Biochemist: A tryptophan, the only one in this serine O-acetyltransferase from Vibrio, sits in a mostly helical site among greasy and basic side chains. Here are the target and an 88-residue minibinder.

Target: MKSILQIIRLSLSMLFTGDPSKLLEKRIILMRLYRSINLDWFARKVQRQIYRKHHCDISRKAQIGHGFSVGHAVSIVIGGEAVIGDNVIIFQNVTLGGPHKDRTGMPTIGNNVIIYSGAVAVGDITIGDNVMIGANAVVTKDVPADTVVVGHNRFVQKSSMR

Starting design: MNLSKEEEKKALKLQRRALINFLEEEGVSEKDAEEFFKSLSYKEDKKDGDKFDKKLEEFAKKFGGSEKVKDAVQLIAIIKMGEEILNS

Structural biologist: Every structure and binding outcome here is a computer prediction, not a measurement. Binder helices 1 and 5 lie along the target's hydrophobic N-terminal stretch, while helix 4 meets that tryptophan, Trp41. Each mutant is built on and compared with the working design, the best so far.

Biochemist: What does p.Glu8Arg do in helix 1?

Structural biologist: Predicted binding is weaker. Binder Glu8 rests against target Met1 and Leu5, whereas the arginine mutant cannot be placed reliably. A positive charge may be unwelcome so near the target's N-terminus and Lys2.

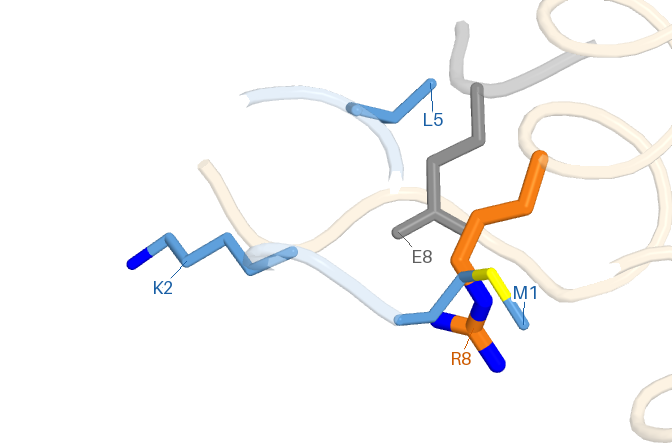
The p.Glu8Arg swap beside target Met1, Lys2 and Leu5, with the old side chain gray, the new one orange and target residues blue. These views use one predicted model apiece and draw its polar contacts as dashes; the text goes by what most predictions agree on, which may be fewer bonds.

Biochemist: And p.Leu3Met + p.Ala18Leu + p.Phe22Tyr?

Structural biologist: This mutant is expected to bind more weakly. Binder Leu3, in a loop, and Ala18 only graze the target, while Phe22 lies against target Leu15 and Phe16. Extra bulk or a hydroxyl could disturb that greasy patch, but the new arrangement is uncertain and no swap is isolated.

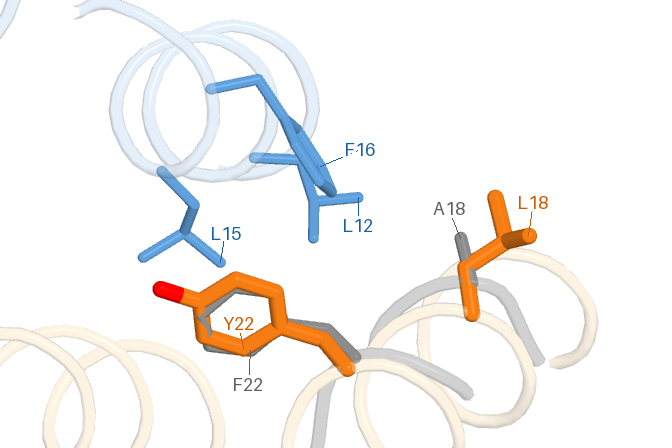
The p.Phe22Tyr and p.Ala18Leu swaps near target Leu12, Leu15 and Phe16.

Biochemist: How about p.Glu8Tyr + p.Glu67Asp + p.Asp71Ser?

Structural biologist: Binding weakens in the prediction, with no dependable pose. On binder helix 5, Glu67 forms a salt bridge to target Lys53, and Asp71 to Arg27 and Lys53. Shortening one acid and removing the other could loosen that pairing, though the ring at position 8 may also contribute.

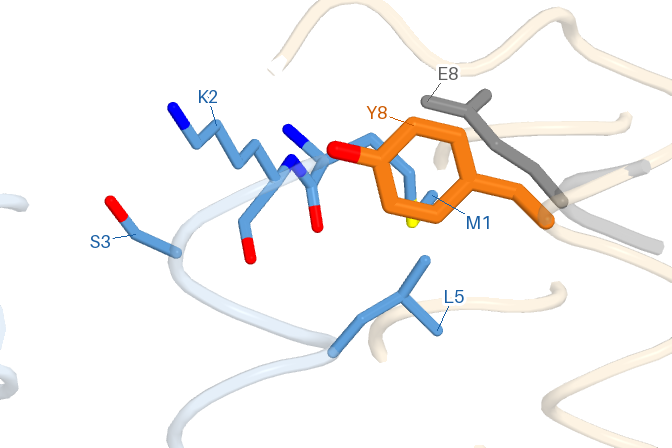
The p.Glu8Tyr swap near target Met1, Lys2, Ser3 and Leu5, with the mutant overlaid on the earlier design's pose.

Biochemist: What happens with p.Gly49Pro in helix 4?

Structural biologist: Predicted binding is much stronger. The glycine hardly reaches target Trp41, but proline settles against it, and binder Gln74 gains a hydrogen bond to target Lys45. Proline's ring suits an aromatic face, and its rigidity may steady this end of the helix. This becomes the working design.

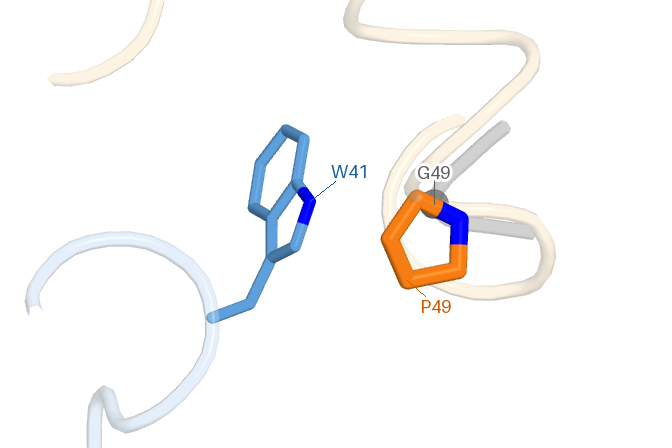
The p.Gly49Pro swap beside target Trp41.

Biochemist: Then p.Gln74Glu, in helix 5?

Structural biologist: It gives weaker predicted binding. The glutamine's hydrogen bond to target Lys45 becomes a salt bridge, and the glutamate also hydrogen-bonds to target Gln49. Those contacts look favorable and don't explain the loss.

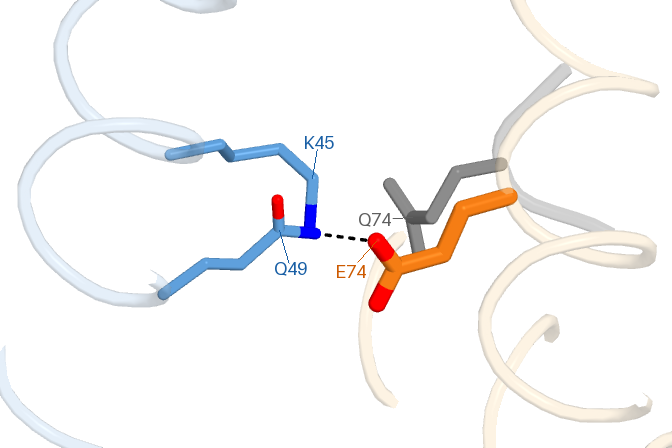
The p.Gln74Glu swap with target Lys45 and Gln49.

Biochemist: What about p.Asp50Glu, next to the proline?

Structural biologist: Predicted binding is essentially unchanged. The longer acid leans on target Trp41, which aspartate only brushes, but binder Tyr42 loses contact with target Phe42. The two effects may cancel, and the working design keeps Asp50.

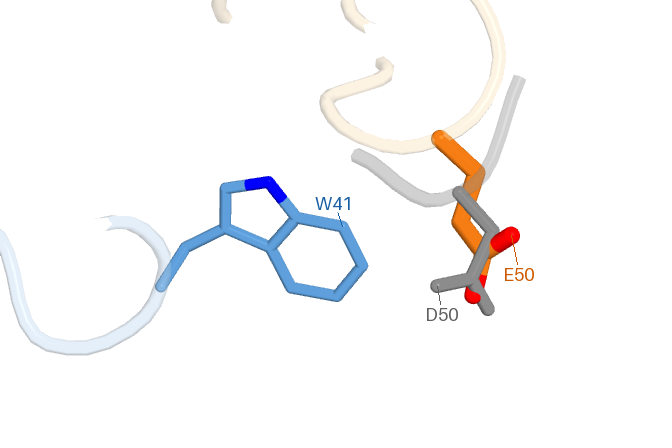
The p.Asp50Glu swap beside target Trp41.

Biochemist: Where does p.Tyr42Ser + p.Phe52Val + p.Met81Gly come out?

Structural biologist: Far weaker, by prediction. In the working design, binder Tyr42 meets target Phe42, binder Phe52 meets Trp41, and binder Met81 meets Ile4 and Leu39. Every swap shrinks a side chain that covers hydrophobic surface, which plausibly explains why no clear pose emerges, though their shares can't be separated.

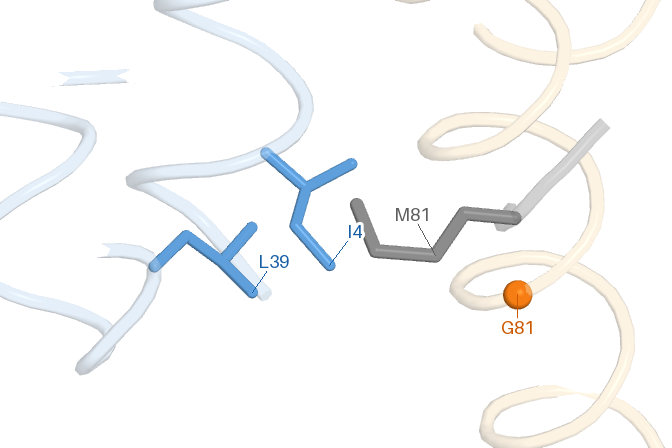
The p.Met81Gly swap near target Ile4 and Leu39.

Biochemist: And p.Asp45Phe, in helix 3?

Structural biologist: Modelled binding becomes much weaker, and the binder's placement is uncertain. Binder Asp45 has no lasting contact with the target, so lost contacts can't account for this. The aspartate may support the binder's own shape, or the ring may crowd its neighbors.

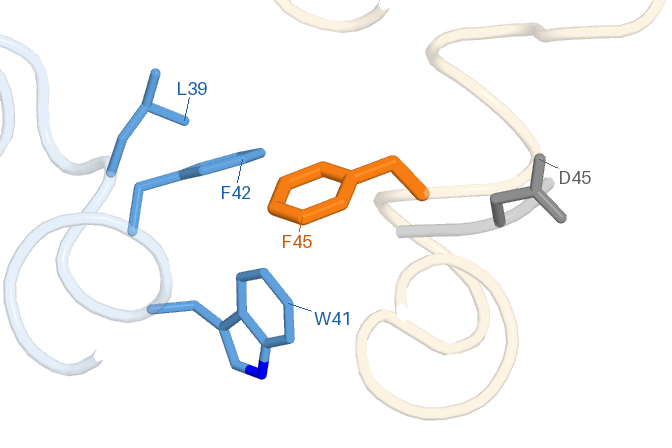
The p.Asp45Phe swap near target Leu39, Trp41 and Phe42.

Biochemist: What comes of p.Pro49Ile + p.Asp71Gln + p.Gln74Glu?

Structural biologist: The prediction is for much weaker binding, without a trustworthy pose. The binder gives up the proline against target Trp41, the charge that pairs with Arg27 and Lys53, and the amide bonded to Lys45. The Glu74 swap is already unfavorable alone, and the others probably add to the cost.

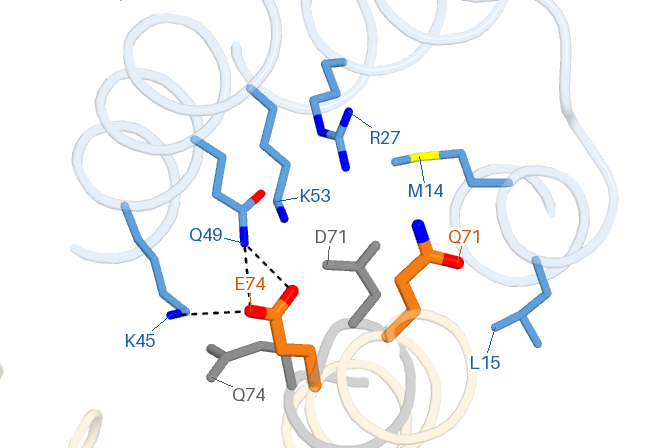
The p.Asp71Gln and p.Gln74Glu swaps amid target Met14, Leu15, Arg27, Lys45, Gln49 and Lys53.

Biochemist: Back in helix 1, what about p.Glu8Gln?

Structural biologist: Expected binding is weaker. Glutamine touches target Met1 and Leu5 just as glutamate does, so the contacts offer no explanation. With the shape nearly identical, I infer that the negative charge helps near the target's positive N-terminal end.

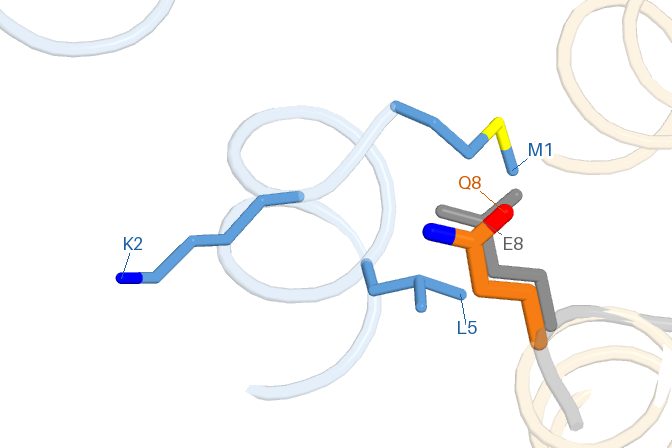
The p.Glu8Gln swap beside target Met1, Lys2 and Leu5.

Biochemist: How does p.Leu12His + p.Gln15Asn + p.Asp53Glu fare?

Structural biologist: It is predicted to bind far more weakly. Binder position 12 trades target Leu5 for Met1. Binder Asn15 still touches target Ile8 and Leu12 but lacks glutamine's hydrogen bond to the Leu5 backbone. Binder Glu53 preserves the contact with target Trp41 and the salt bridge to Lys45. Losing hold of Leu5 is the likeliest cause, though unproven.

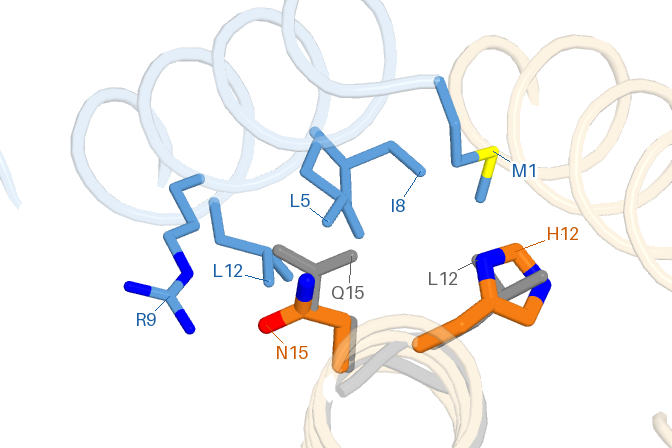
The p.Gln15Asn and p.Leu12His swaps with target Met1, Leu5, Ile8, Arg9 and Leu12.

Biochemist: What does p.Glu8Thr give?

Structural biologist: Much weaker predicted binding, and no settled position on the target. Threonine is uncharged, short and branched near the backbone, so it may reach target Met1 and Leu5 poorly and suit the helix less well than glutamate.

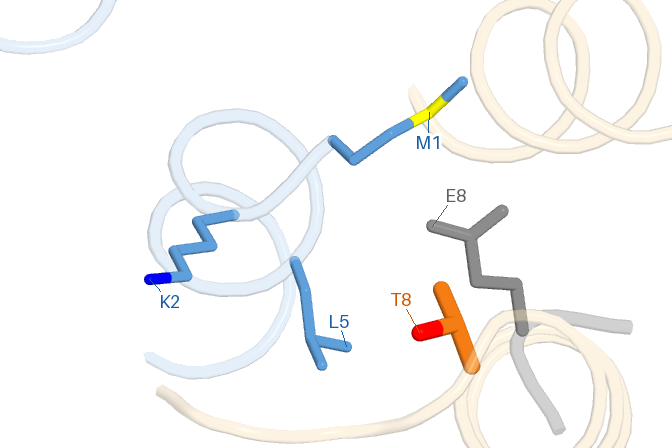
The p.Glu8Thr swap near target Met1, Lys2 and Leu5.

Biochemist: And p.Glu8Gln + p.Leu75Val + p.Gly82Ser?

Structural biologist: Here computed binding is far weaker. Binder Leu75 nestles among target Ile8, Ser11 and Leu12, while binder Gly82 skims Met1 and Ile4. Valine might underfill one space and serine crowd the other, on top of the cost of Gln8. The mutant's pose is too doubtful to tell.

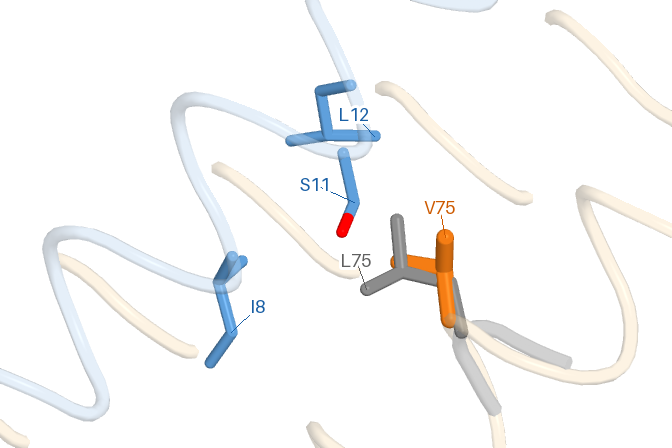
The p.Leu75Val swap near target Ile8, Ser11 and Leu12.

Biochemist: What is the result for p.Glu8Leu?

Structural biologist: Predicted binding turns much weaker, with no convincing complex. Target Met1 and Leu5 might seem to invite leucine, yet glutamate beats every lone replacement here. Perhaps the position wants a slender stem against those residues and a polar, preferably acidic, tip toward solvent.

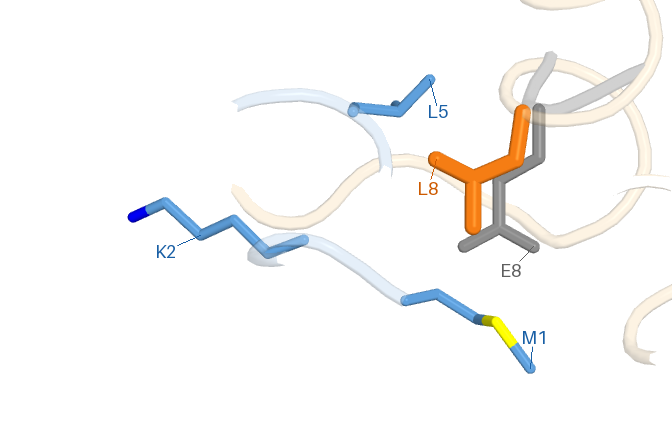
The p.Glu8Leu swap near target Met1, Lys2 and Leu5.

Biochemist: How about p.Gln15Glu + p.Glu67Arg + p.Ile85Leu?

Structural biologist: The model predicts far weaker binding. Binder Glu15 gains a salt bridge to target Arg9 but loses the bond to the Leu5 backbone, and binder Leu85 reaches target Met1. Binder Arg67 puts a positive charge beside target Arg27 and Lys53, and binder Asp71 lets go of Arg27. Repulsion is a natural suspect, but Glu15 could share the blame.

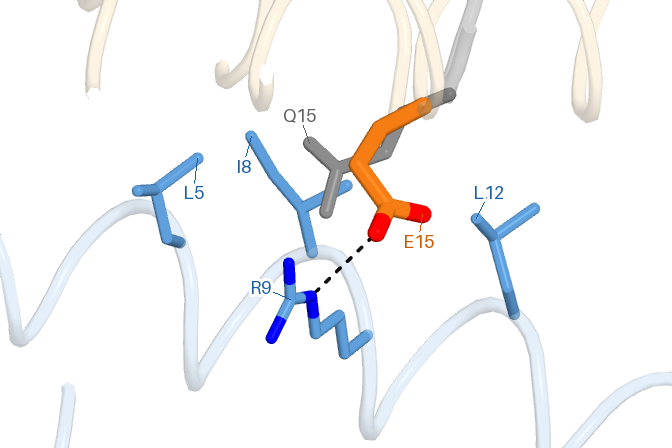
The p.Gln15Glu swap with target Leu5, Ile8, Arg9 and Leu12.

Biochemist: And p.Gln15Phe + p.Leu75Phe + p.Ile85Leu?

Structural biologist: Much weaker binding is expected, and the docking is unreliable. Binder Gln15 and Leu75 both bear on target Ile8 and Leu12, so aromatic rings at both places may overfill the space. Binder Ile85 makes only a glancing contact with target Ile4, and its swap can't be judged separately.

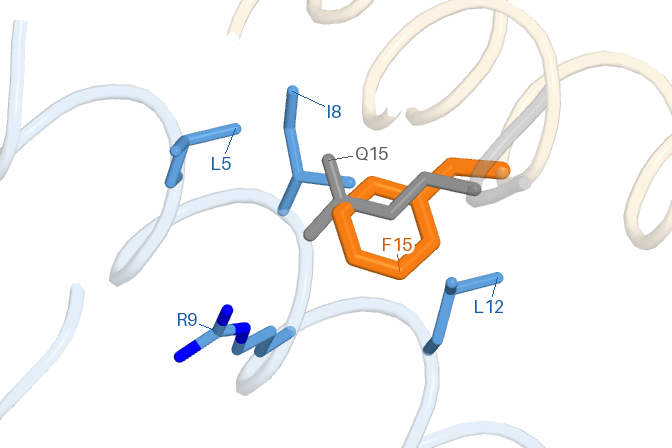
The p.Gln15Phe swap near target Leu5, Ile8, Arg9 and Leu12.

Biochemist: What happens with p.Glu8Gln + p.Gln15Leu + p.Leu75Ile?

Structural biologist: Predicted binding is stronger, and all three swaps enter the working design. Binder Leu15 gives up the backbone hydrogen bond but lies against target Ile8, Arg9 and Leu12. Binder Ile75 shifts from target Ile8 toward target Leu15, keeping Ser11 and Leu12. Binder Ile78 picks up target Ile7, and binder Ile85 picks up Met1.

Biochemist: Is anything else given up?

Structural biologist: Binder Gln8 keeps target Met1 but leaves Leu5, and binder Asp71 loses target Arg27. Since Gln8 alone is unfavorable, a better hydrophobic fit from positions 15 and 75 probably outweighs these costs, though neither swap is tested by itself.

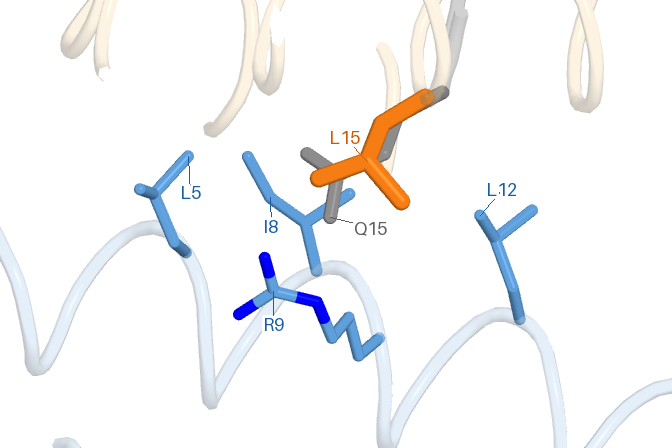
The p.Gln15Leu swap with target Leu5, Ile8, Arg9 and Leu12.

Biochemist: What about p.Leu15Glu + p.Leu56Trp + p.Leu86Lys?

Structural biologist: Binding is far weaker in the model. Binder Glu15 keeps leucine's neighbors and adds a salt bridge to target Arg9. Binder Trp56 reaches target Lys45, where leucine has no stable contact, and binder Lys86 stays against target Met1. Meanwhile, binder Gln74 loses its bond to Lys45, Ile78 loses target Phe42, and Ile85 loses Met1. The new bulk and charges may unsettle helix 5, but no single swap can be blamed.

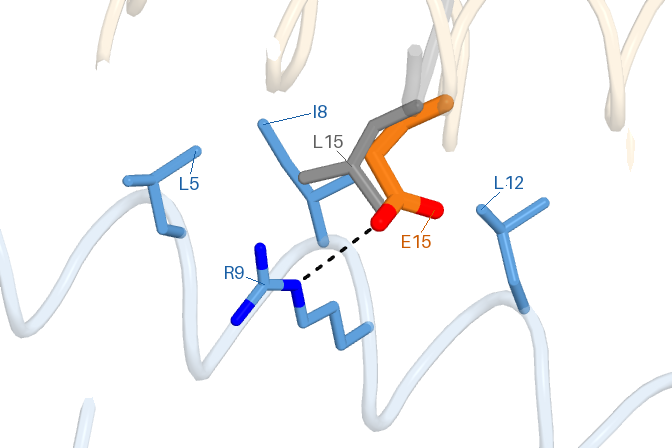
The p.Leu15Glu swap with target Leu5, Ile8, Arg9 and Leu12.

Biochemist: Which design is best overall?

Structural biologist: The one carrying p.Glu8Gln + p.Gln15Leu + p.Gly49Pro + p.Leu75Ile. Its predicted binding is much stronger than the starting design's, and its interface is modelled with confidence.

Final design: MNLSKEEQKKALKLLRRALINFLEEEGVSEKDAEEFFKSLSYKEDKKDPDKFDKKLEEFAKKFGGSEKVKDAVQIIAIIKMGEEILNS

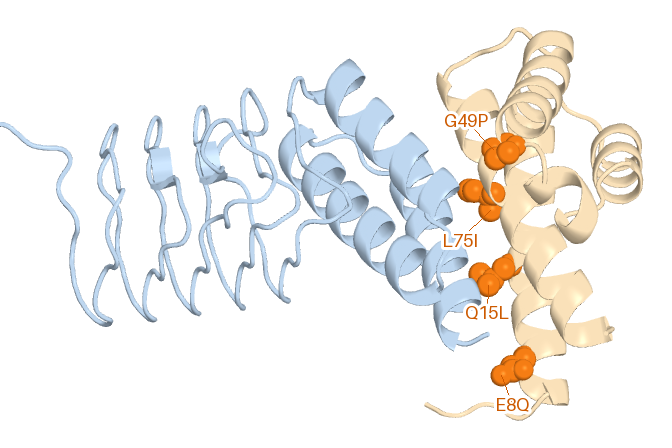
The final complex, with the target pale blue, the binder pale orange and side chains that differ from the start as orange spheres.

Biochemist: So what does this target want from a binder?

Structural biologist: The predictions favor a closely fitted hydrophobic face. On binder helix 1, Ala11 and Leu12 cover target Leu5, while Leu15, Leu19 and Phe22 follow the target from Ile8 to Phe16. On binder helix 5, Ile75, Ile78, Ile79 and Met81 supply medium-sized greasy side chains around target Ile4, Ile8, Leu12 and Phe42, with binder Ile85 and Leu86 against Met1. Proline at binder position 49, against target Trp41, is the clearest single gain.

Around that face they favor acids at binder positions 53, 67 and 71, facing target Lys45 and Lys53, neutral glutamine at 74, and glutamate or, in the final combination, glutamine at 8. They disfavor phenylalanine at binder position 45 and arginine, threonine or leucine at 8. Judging only from combined swaps, they also argue against shrinking the hydrophobic anchors, placing rings at both 15 and 75, or facing the target's basic patch with a positive charge. An added salt bridge is no guarantee, since every mutant that gains one is predicted to bind more weakly.